# A helical minibinder against a Micromonospora cupin

The target is a cupin type-2 domain-containing protein from Micromonospora, a member of a family built around a β-barrel.

Target sequence: MQSTNPATTSGVATFDHWYDFTEGGPVHRALLPFPSTAPAPFEVARWSVAPNTSNDLDVHRSREVWIIVSGTGTLTFADQTGVLRAGDVAAFDSRVPHQIRNDGPDPLVAISVYWLQADD

Starting binder: SNEILFKVLEGMFDLSQNKPPEEKDPDDYGQQLEAQAEQARELLRLAEQIPNPKVRNALLAILQHFLDWLEKALEKHKKKKKKKKKKKK

The site is a largely hydrophobic surface formed by the target's strand residues Phe42, Val44, Ile67, Val89, Ile111, Val113 and Trp115, together with the acidic Asp88 and a loop carrying Pro41. The 89-residue binder covers it with helices 1 and 3.

Nothing here is measured: the structures are predicted, and each effect rests on a computed assessment of the interface. All mutations are in the binder, and each variant is compared with its parent, the best design so far.

## Glu10Asn + Leu15Ile + Lys19Pro + Gln32Ala

For this variant, binding is predicted to improve. The binder shifts, and two previously unengaged positions find partners: Asn10 in helix 1 meets target Phe15, and the loop residue Pro19 meets target Leu32. Ile15 rests on target Phe42 as leucine did, while position 32 in helix 2 remains unengaged. The added packing may explain the gain, though no mutation is isolated. This variant becomes the parent.

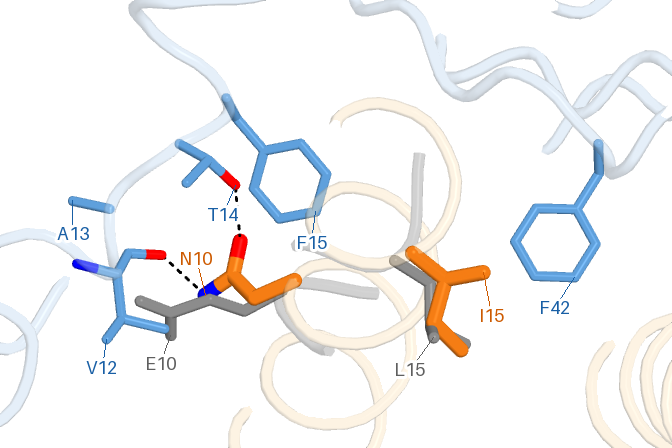
Glu10Asn and Leu15Ile near target Phe15 and Phe42, with old side chains gray (overlaid on the new pose), new ones orange and target residues blue. Throughout, dashed lines are the polar contacts of just the one model drawn; the text follows the consensus of the predictions, so the two can differ.

## Asn2Phe + Met12Val

This helix 1 pair sends predicted binding far below the parent's. Asn2 has no steady partner, but Met12 lies against target Phe42 and Val113. The shorter, branched valine may not reach them, although the variant cannot be placed reliably. The parent stays.

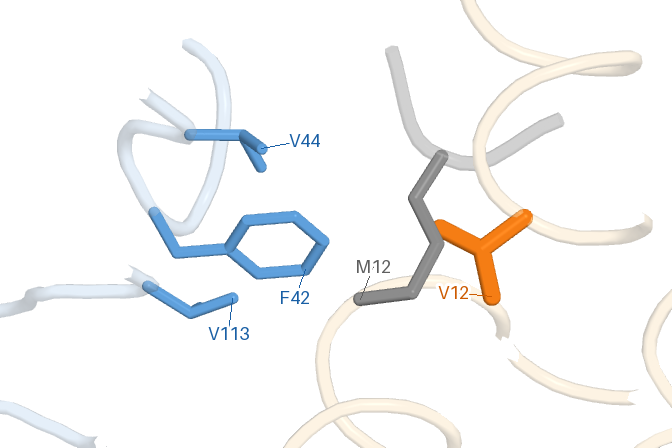
Met12Val beside target Phe42, Val44 and Val113.

## Leu9Tyr + Asn10Phe

The predicted effect of these mutations is to reduce binding greatly. In the parent, both helix 1 residues touch target Phe15, and Leu9 also meets target Ile111. Two aromatic rings may crowd this patch. No dependable binding mode emerges, and the pair is dropped.

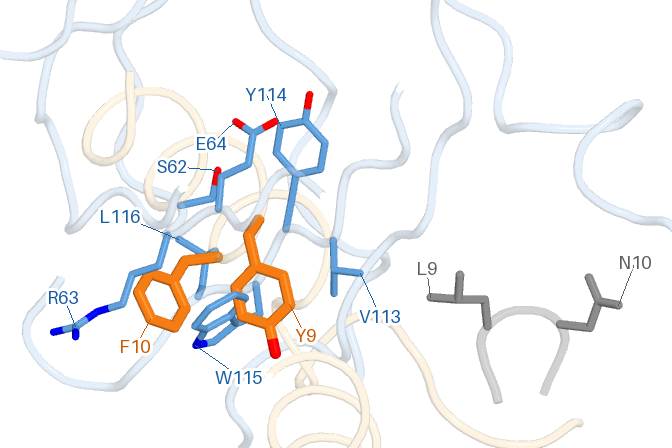
Leu9Tyr and Asn10Phe overlaid on the parent's pose, with target Arg63, Val113 and Trp115.

## Ser16Ala

For the Ser16Ala variant, modelled binding deteriorates sharply. Ser16, in helix 1, sits against target Phe42 and Glu43; with alanine, the binder's placement becomes uncertain. Only a hydroxyl is removed, which suggests that its polarity or fit matters, although no hydrogen bond is identified. Serine stays.

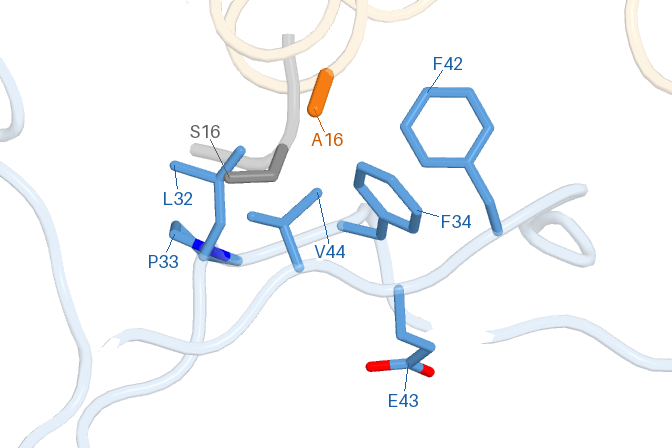
Ser16Ala near target Phe42, Glu43 and Val44.

## Leu9Phe + Ser16Ile + Lys54Phe + Phe66Val

With these mutations, predicted binding is far down on the parent. In the parent's helix 1, Leu9 meets target Phe15 and Ile111, and Ser16 meets target Phe42 and Glu43. In helix 3, Lys54 forms a salt bridge with target Asp88 and leans on target Val89, while Phe66 touches target Phe42. Phenylalanine cannot keep the salt bridge, but losing serine might alone account for the drop. The variant has no reliable pose and is discarded.

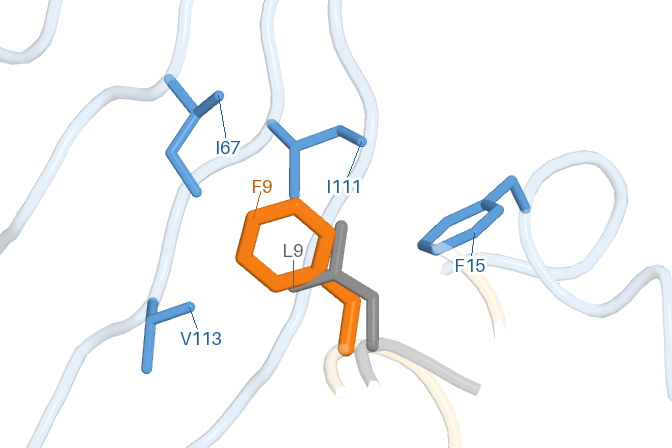
Leu9Phe overlaid on the parent's pose, with target Phe15, Ile67 and Ile111.

## Ile15Val + Leu59Tyr

What this pair does to computed binding is weaken it severely. Valine trims a side chain that touches target Phe42, while tyrosine puts a large, polar-tipped ring where Leu59 of helix 3 meets target Ile67. Either could spoil the fit, and the resulting complex is too uncertain to say which. Neither is kept.

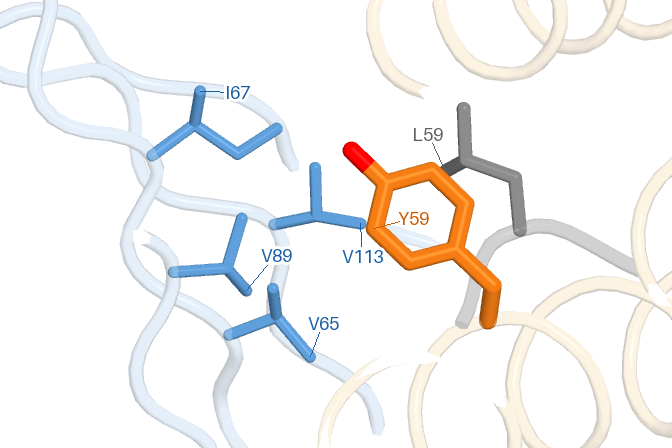
Leu59Tyr near target Val65, Ile67 and Val89.

## Phe6Ile + Ser16Asp + Pro20Ala + Tyr29Pro

For this variant, binding is expected to deteriorate. It removes the Phe6 ring from target Phe15 and puts a negative charge at position 16, near target Glu43. Pro20 in the loop and Tyr29 lack steady contacts, though a proline could distort helix 2. Without a trustworthy pose, lost packing, repulsion and distortion all remain possible. The parent stands.

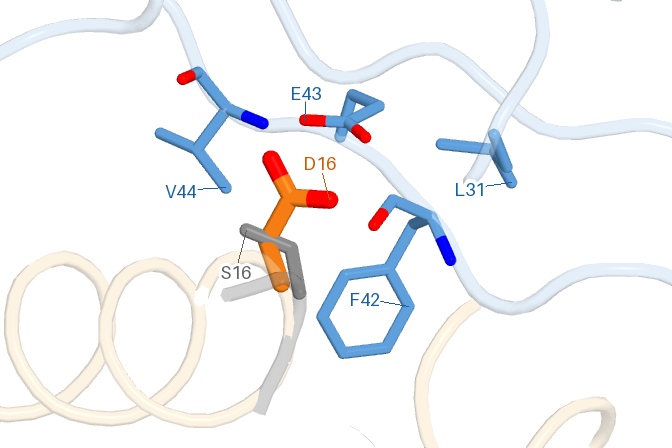
Ser16Asp overlaid on the parent's pose, with target Phe42 and Glu43.

## Phe13Leu + Ser16Ala + Pro20Leu + Phe66Met

These mutations take predicted binding steeply down. In the parent, Phe13 touches target His17 and Val44, Ser16 and Phe66 share target Phe42, and Pro20 is unengaged. The variant has no well-defined placement and is dropped. Because Ser16Ala causes a large loss alone, the result says little about its companions.

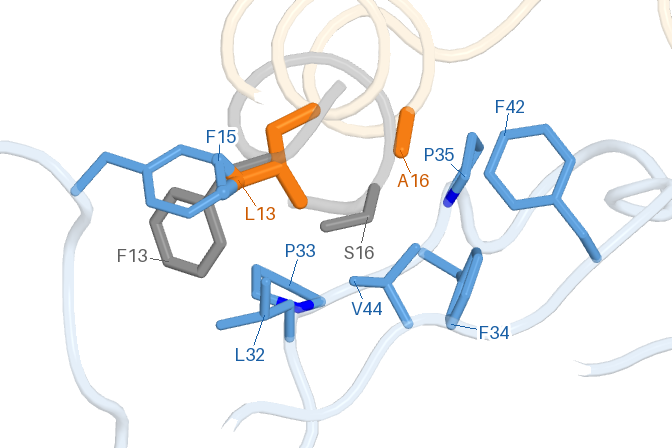
Phe13Leu and Ser16Ala near target Phe15, Phe42 and Val44.

## Pro20Leu + Leu59Pro

The modelled effect here is a large reduction in binding. Pro20 has no lasting contact to lose, whereas Leu59 covers target Ile67. Proline, lacking a backbone NH, could disrupt helix 3 as well as that packing, though the new contacts are unresolved. The parent is retained.

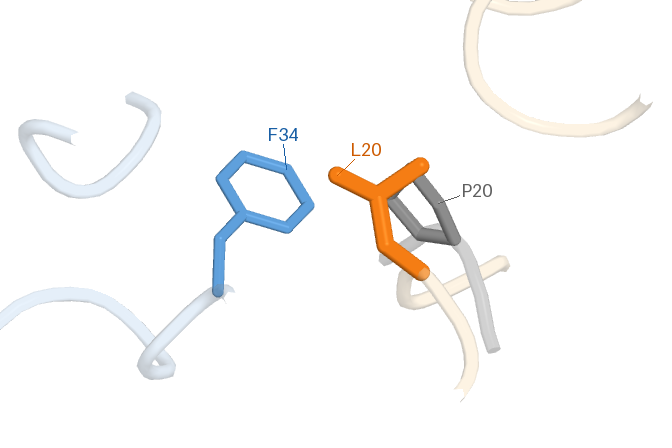
Pro20Leu overlaid on the parent's pose, with target Phe34.

## Ile62Arg + Phe66Met

For this helix 3 variant, predicted binding deteriorates greatly. Ile62 nestles among target Phe42, Val65, Val113 and Trp115, and Phe66 also meets Phe42. Burying arginine's charge in that nonpolar cluster is probably costly, though methionine may contribute. The binder finds no convincing position, and both mutations are dropped.

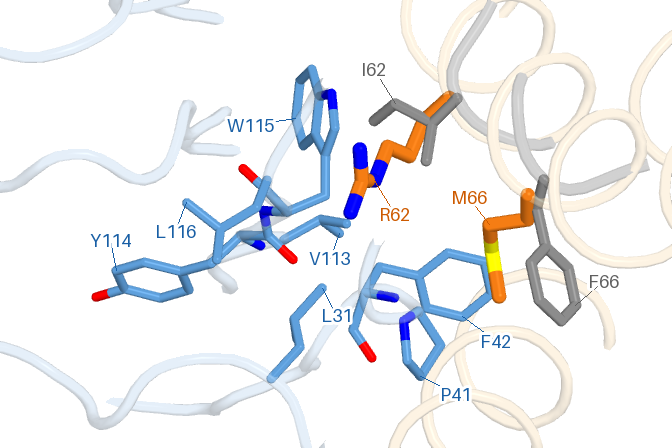
Ile62Arg and Phe66Met overlaid on the parent's pose, with target Pro41, Phe42 and Trp115.

## Ile62Val

Ile62Val brings computed binding down relative to the parent. Valine is still branched and hydrophobic but has one carbon fewer, and the pose becomes uncertain. The space among target Phe42, Val65, Val113 and Trp115 seems to need isoleucine's fuller shape, which is kept.

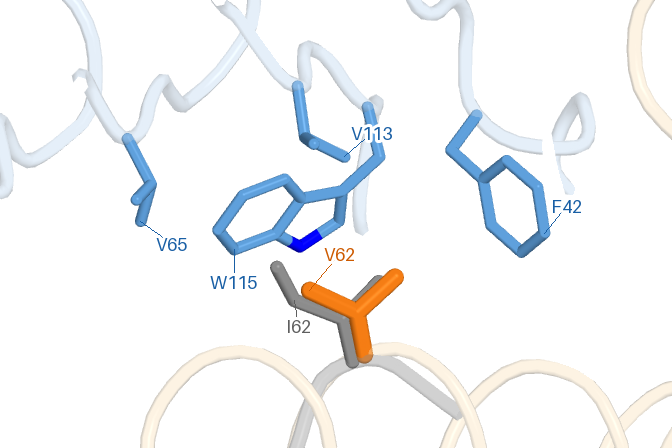
Ile62Val overlaid on the parent's pose, with target Phe42, Val65, Val113 and Trp115.

## Asn10Arg

What Asn10Arg does to predicted binding is reduce it. A compact, neutral amide against target Phe15 gives way to a long, charged side chain that may fit less easily. There is no reliable pose to confirm this, and asparagine stays.

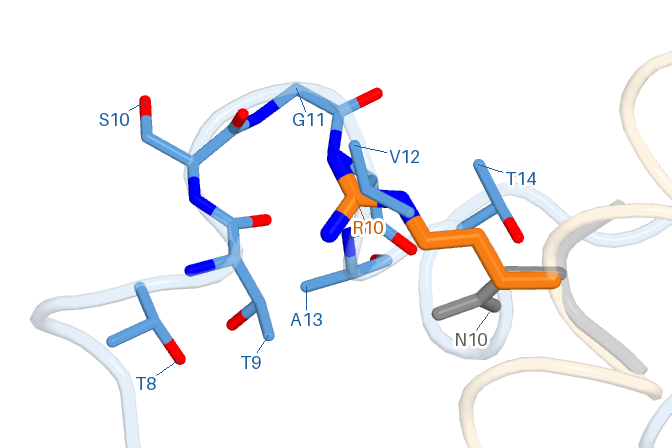
Asn10Arg overlaid on the parent's pose, with target Thr8 through Thr14.

## Ser16Ala + Ile62Met

For this pair, binding is predicted to fall sharply. It removes the hydroxyl near target Glu43 and puts flexible methionine into isoleucine's place by target Val113 and Trp115, leaving the arrangement in doubt. Ser16Ala is enough to explain the loss, so methionine's effect remains unknown. The parent is unchanged.

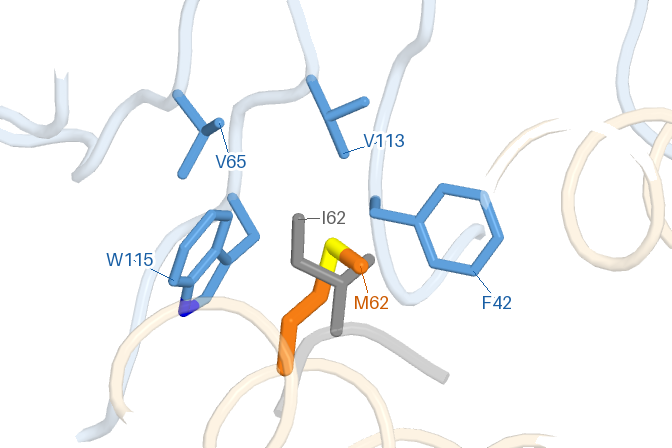
Ile62Met with target Phe42, Val65, Val113 and Trp115.

## Leu5Met + Phe13Leu

This helix 1 pair sends predicted binding far above the parent's. Met5 reaches target Ile67, where Leu5 had no steady partner. Leu13 keeps phenylalanine's contact with target Val44 but trades target His17 for Phe15 and Trp18. As the pose shifts, binder Phe6 gains target Ile111, while binder Leu9 and Asn10 leave target Phe15.

The smaller leucine may let the helix settle better against the target's aromatic residues, though the two mutations cannot be separated. Phe13Leu, earlier discarded alongside Ser16Ala, now enters the new parent with Leu5Met.

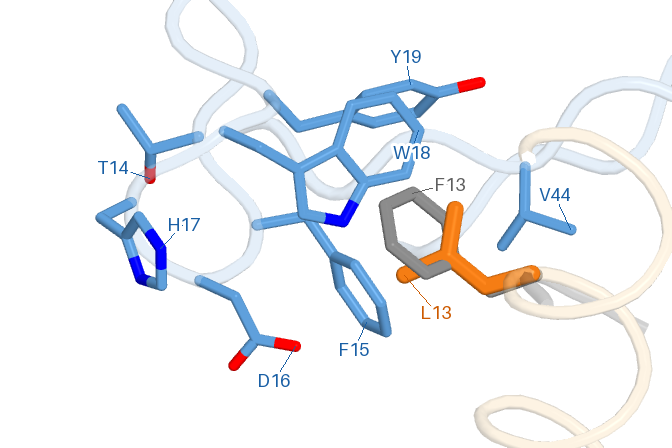
Phe13Leu with target Phe15, His17, Trp18 and Val44.

## Gln36Asp

The computed effect of Gln36Asp is to improve binding. Neither the amide nor the shorter acid at this helix 2 position makes steady contact with the target, so the contacts do not explain the gain. The mutation is carried forward.

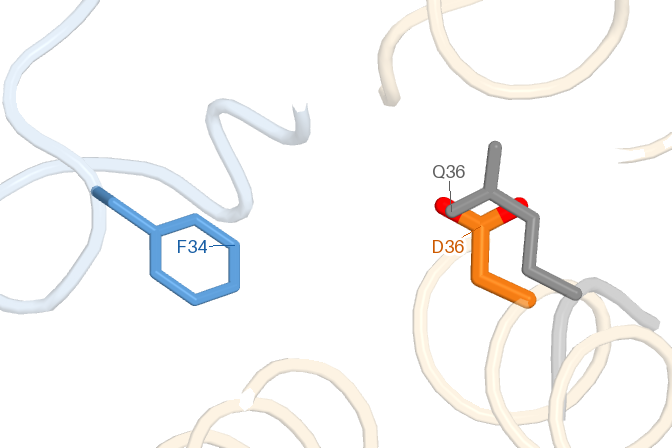
Gln36Asp with target Phe34.

## Met5Phe

For the Met5Phe variant, modelled binding deteriorates severely. In the current parent, Met5 only grazes target Ile67. Phenylalanine makes fuller contact, the binder moves, and its Phe6 picks up target Phe15. Despite this added packing, the rigid ring may push helix 1 into a poorer overall fit. Methionine stays.

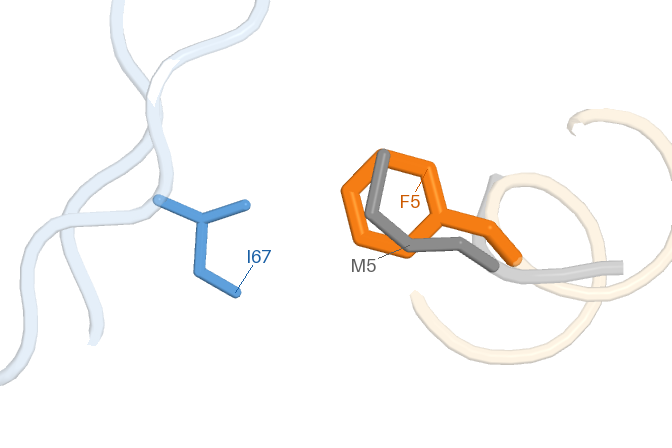
Met5Phe beside target Ile67, with the parent overlaid on the new pose.

## Ala61Tyr + Phe66Gly

With this helix 3 pair, predicted binding is up on the parent. Where alanine had no steady contact, Tyr61 lies against target Trp115 and hydrogen-bonds to target Gln117. Gly66 only brushes target Pro41 and Phe42, which phenylalanine had covered. Elsewhere, binder Ala58 gains target Val65, binder Ile62 regains target Phe42, and binder His65 exchanges contact with target Gln117 for a hydrogen bond to the target's Pro41 backbone.

Tyrosine may supply an anchor while glycine makes room for the helix, but neither is tested alone. Both are kept.

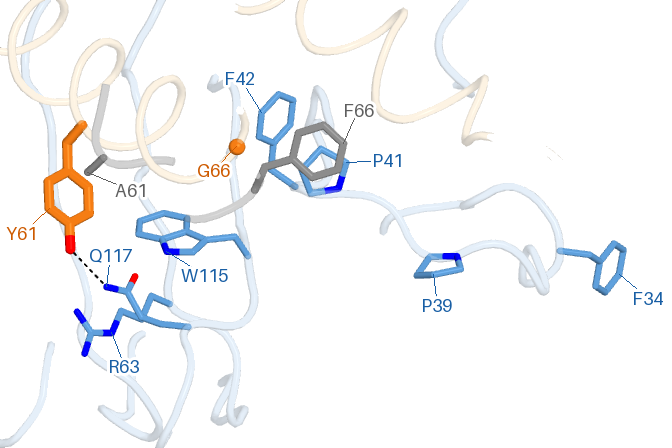
Ala61Tyr and Phe66Gly with target Pro41, Phe42, Trp115 and Gln117.

## The final design

The best design is Leu5Met + Glu10Asn + Phe13Leu + Leu15Ile + Lys19Pro + Gln32Ala + Gln36Asp + Ala61Tyr + Phe66Gly. Its interface is confidently modelled, and its predicted binding is far better than the starting binder's.

Final sequence: SNEIMFKVLNGMLDISQNPPPEEKDPDDYGQALEADAEQARELLRLAEQIPNPKVRNALLYILQHGLDWLEKALEKHKKKKKKKKKKKK

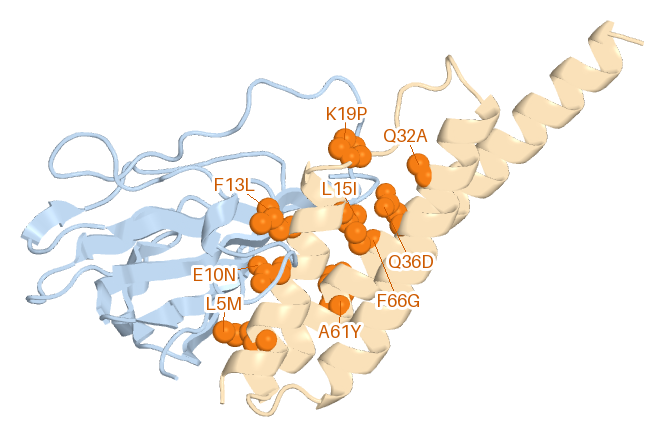
The final complex, with the target pale blue, the binder pale orange and side chains that differ from the start as orange spheres.

## What this target wants

The predictions favor closely fitted hydrophobic side chains on two helices. On helix 1, Phe6 and Leu9 cover target Ile111, Leu13 meets target Trp18 and Val44, and Met12, Ile15 and the small, polar Ser16 gather at target Phe42. On helix 3, aliphatic Val55 and Leu59 cover target Ile67, Ile62 fills the cluster by target Val113 and Trp115, and Trp69 rests on the target's Pro39–Pro41 loop.

Polar contacts complete the modelled interface: binder Lys54 pairs with target Asp88, binder Tyr61 bonds to target Gln117, and binder Asn52 and His65 bond to the target backbone.

Single mutations argue against alanine at binder position 16, valine at 62, arginine at 10 and phenylalanine at 5. Combined mutations suggest, less firmly, avoiding charge at 62, aromatic rings at 9, and proline or tyrosine at 59.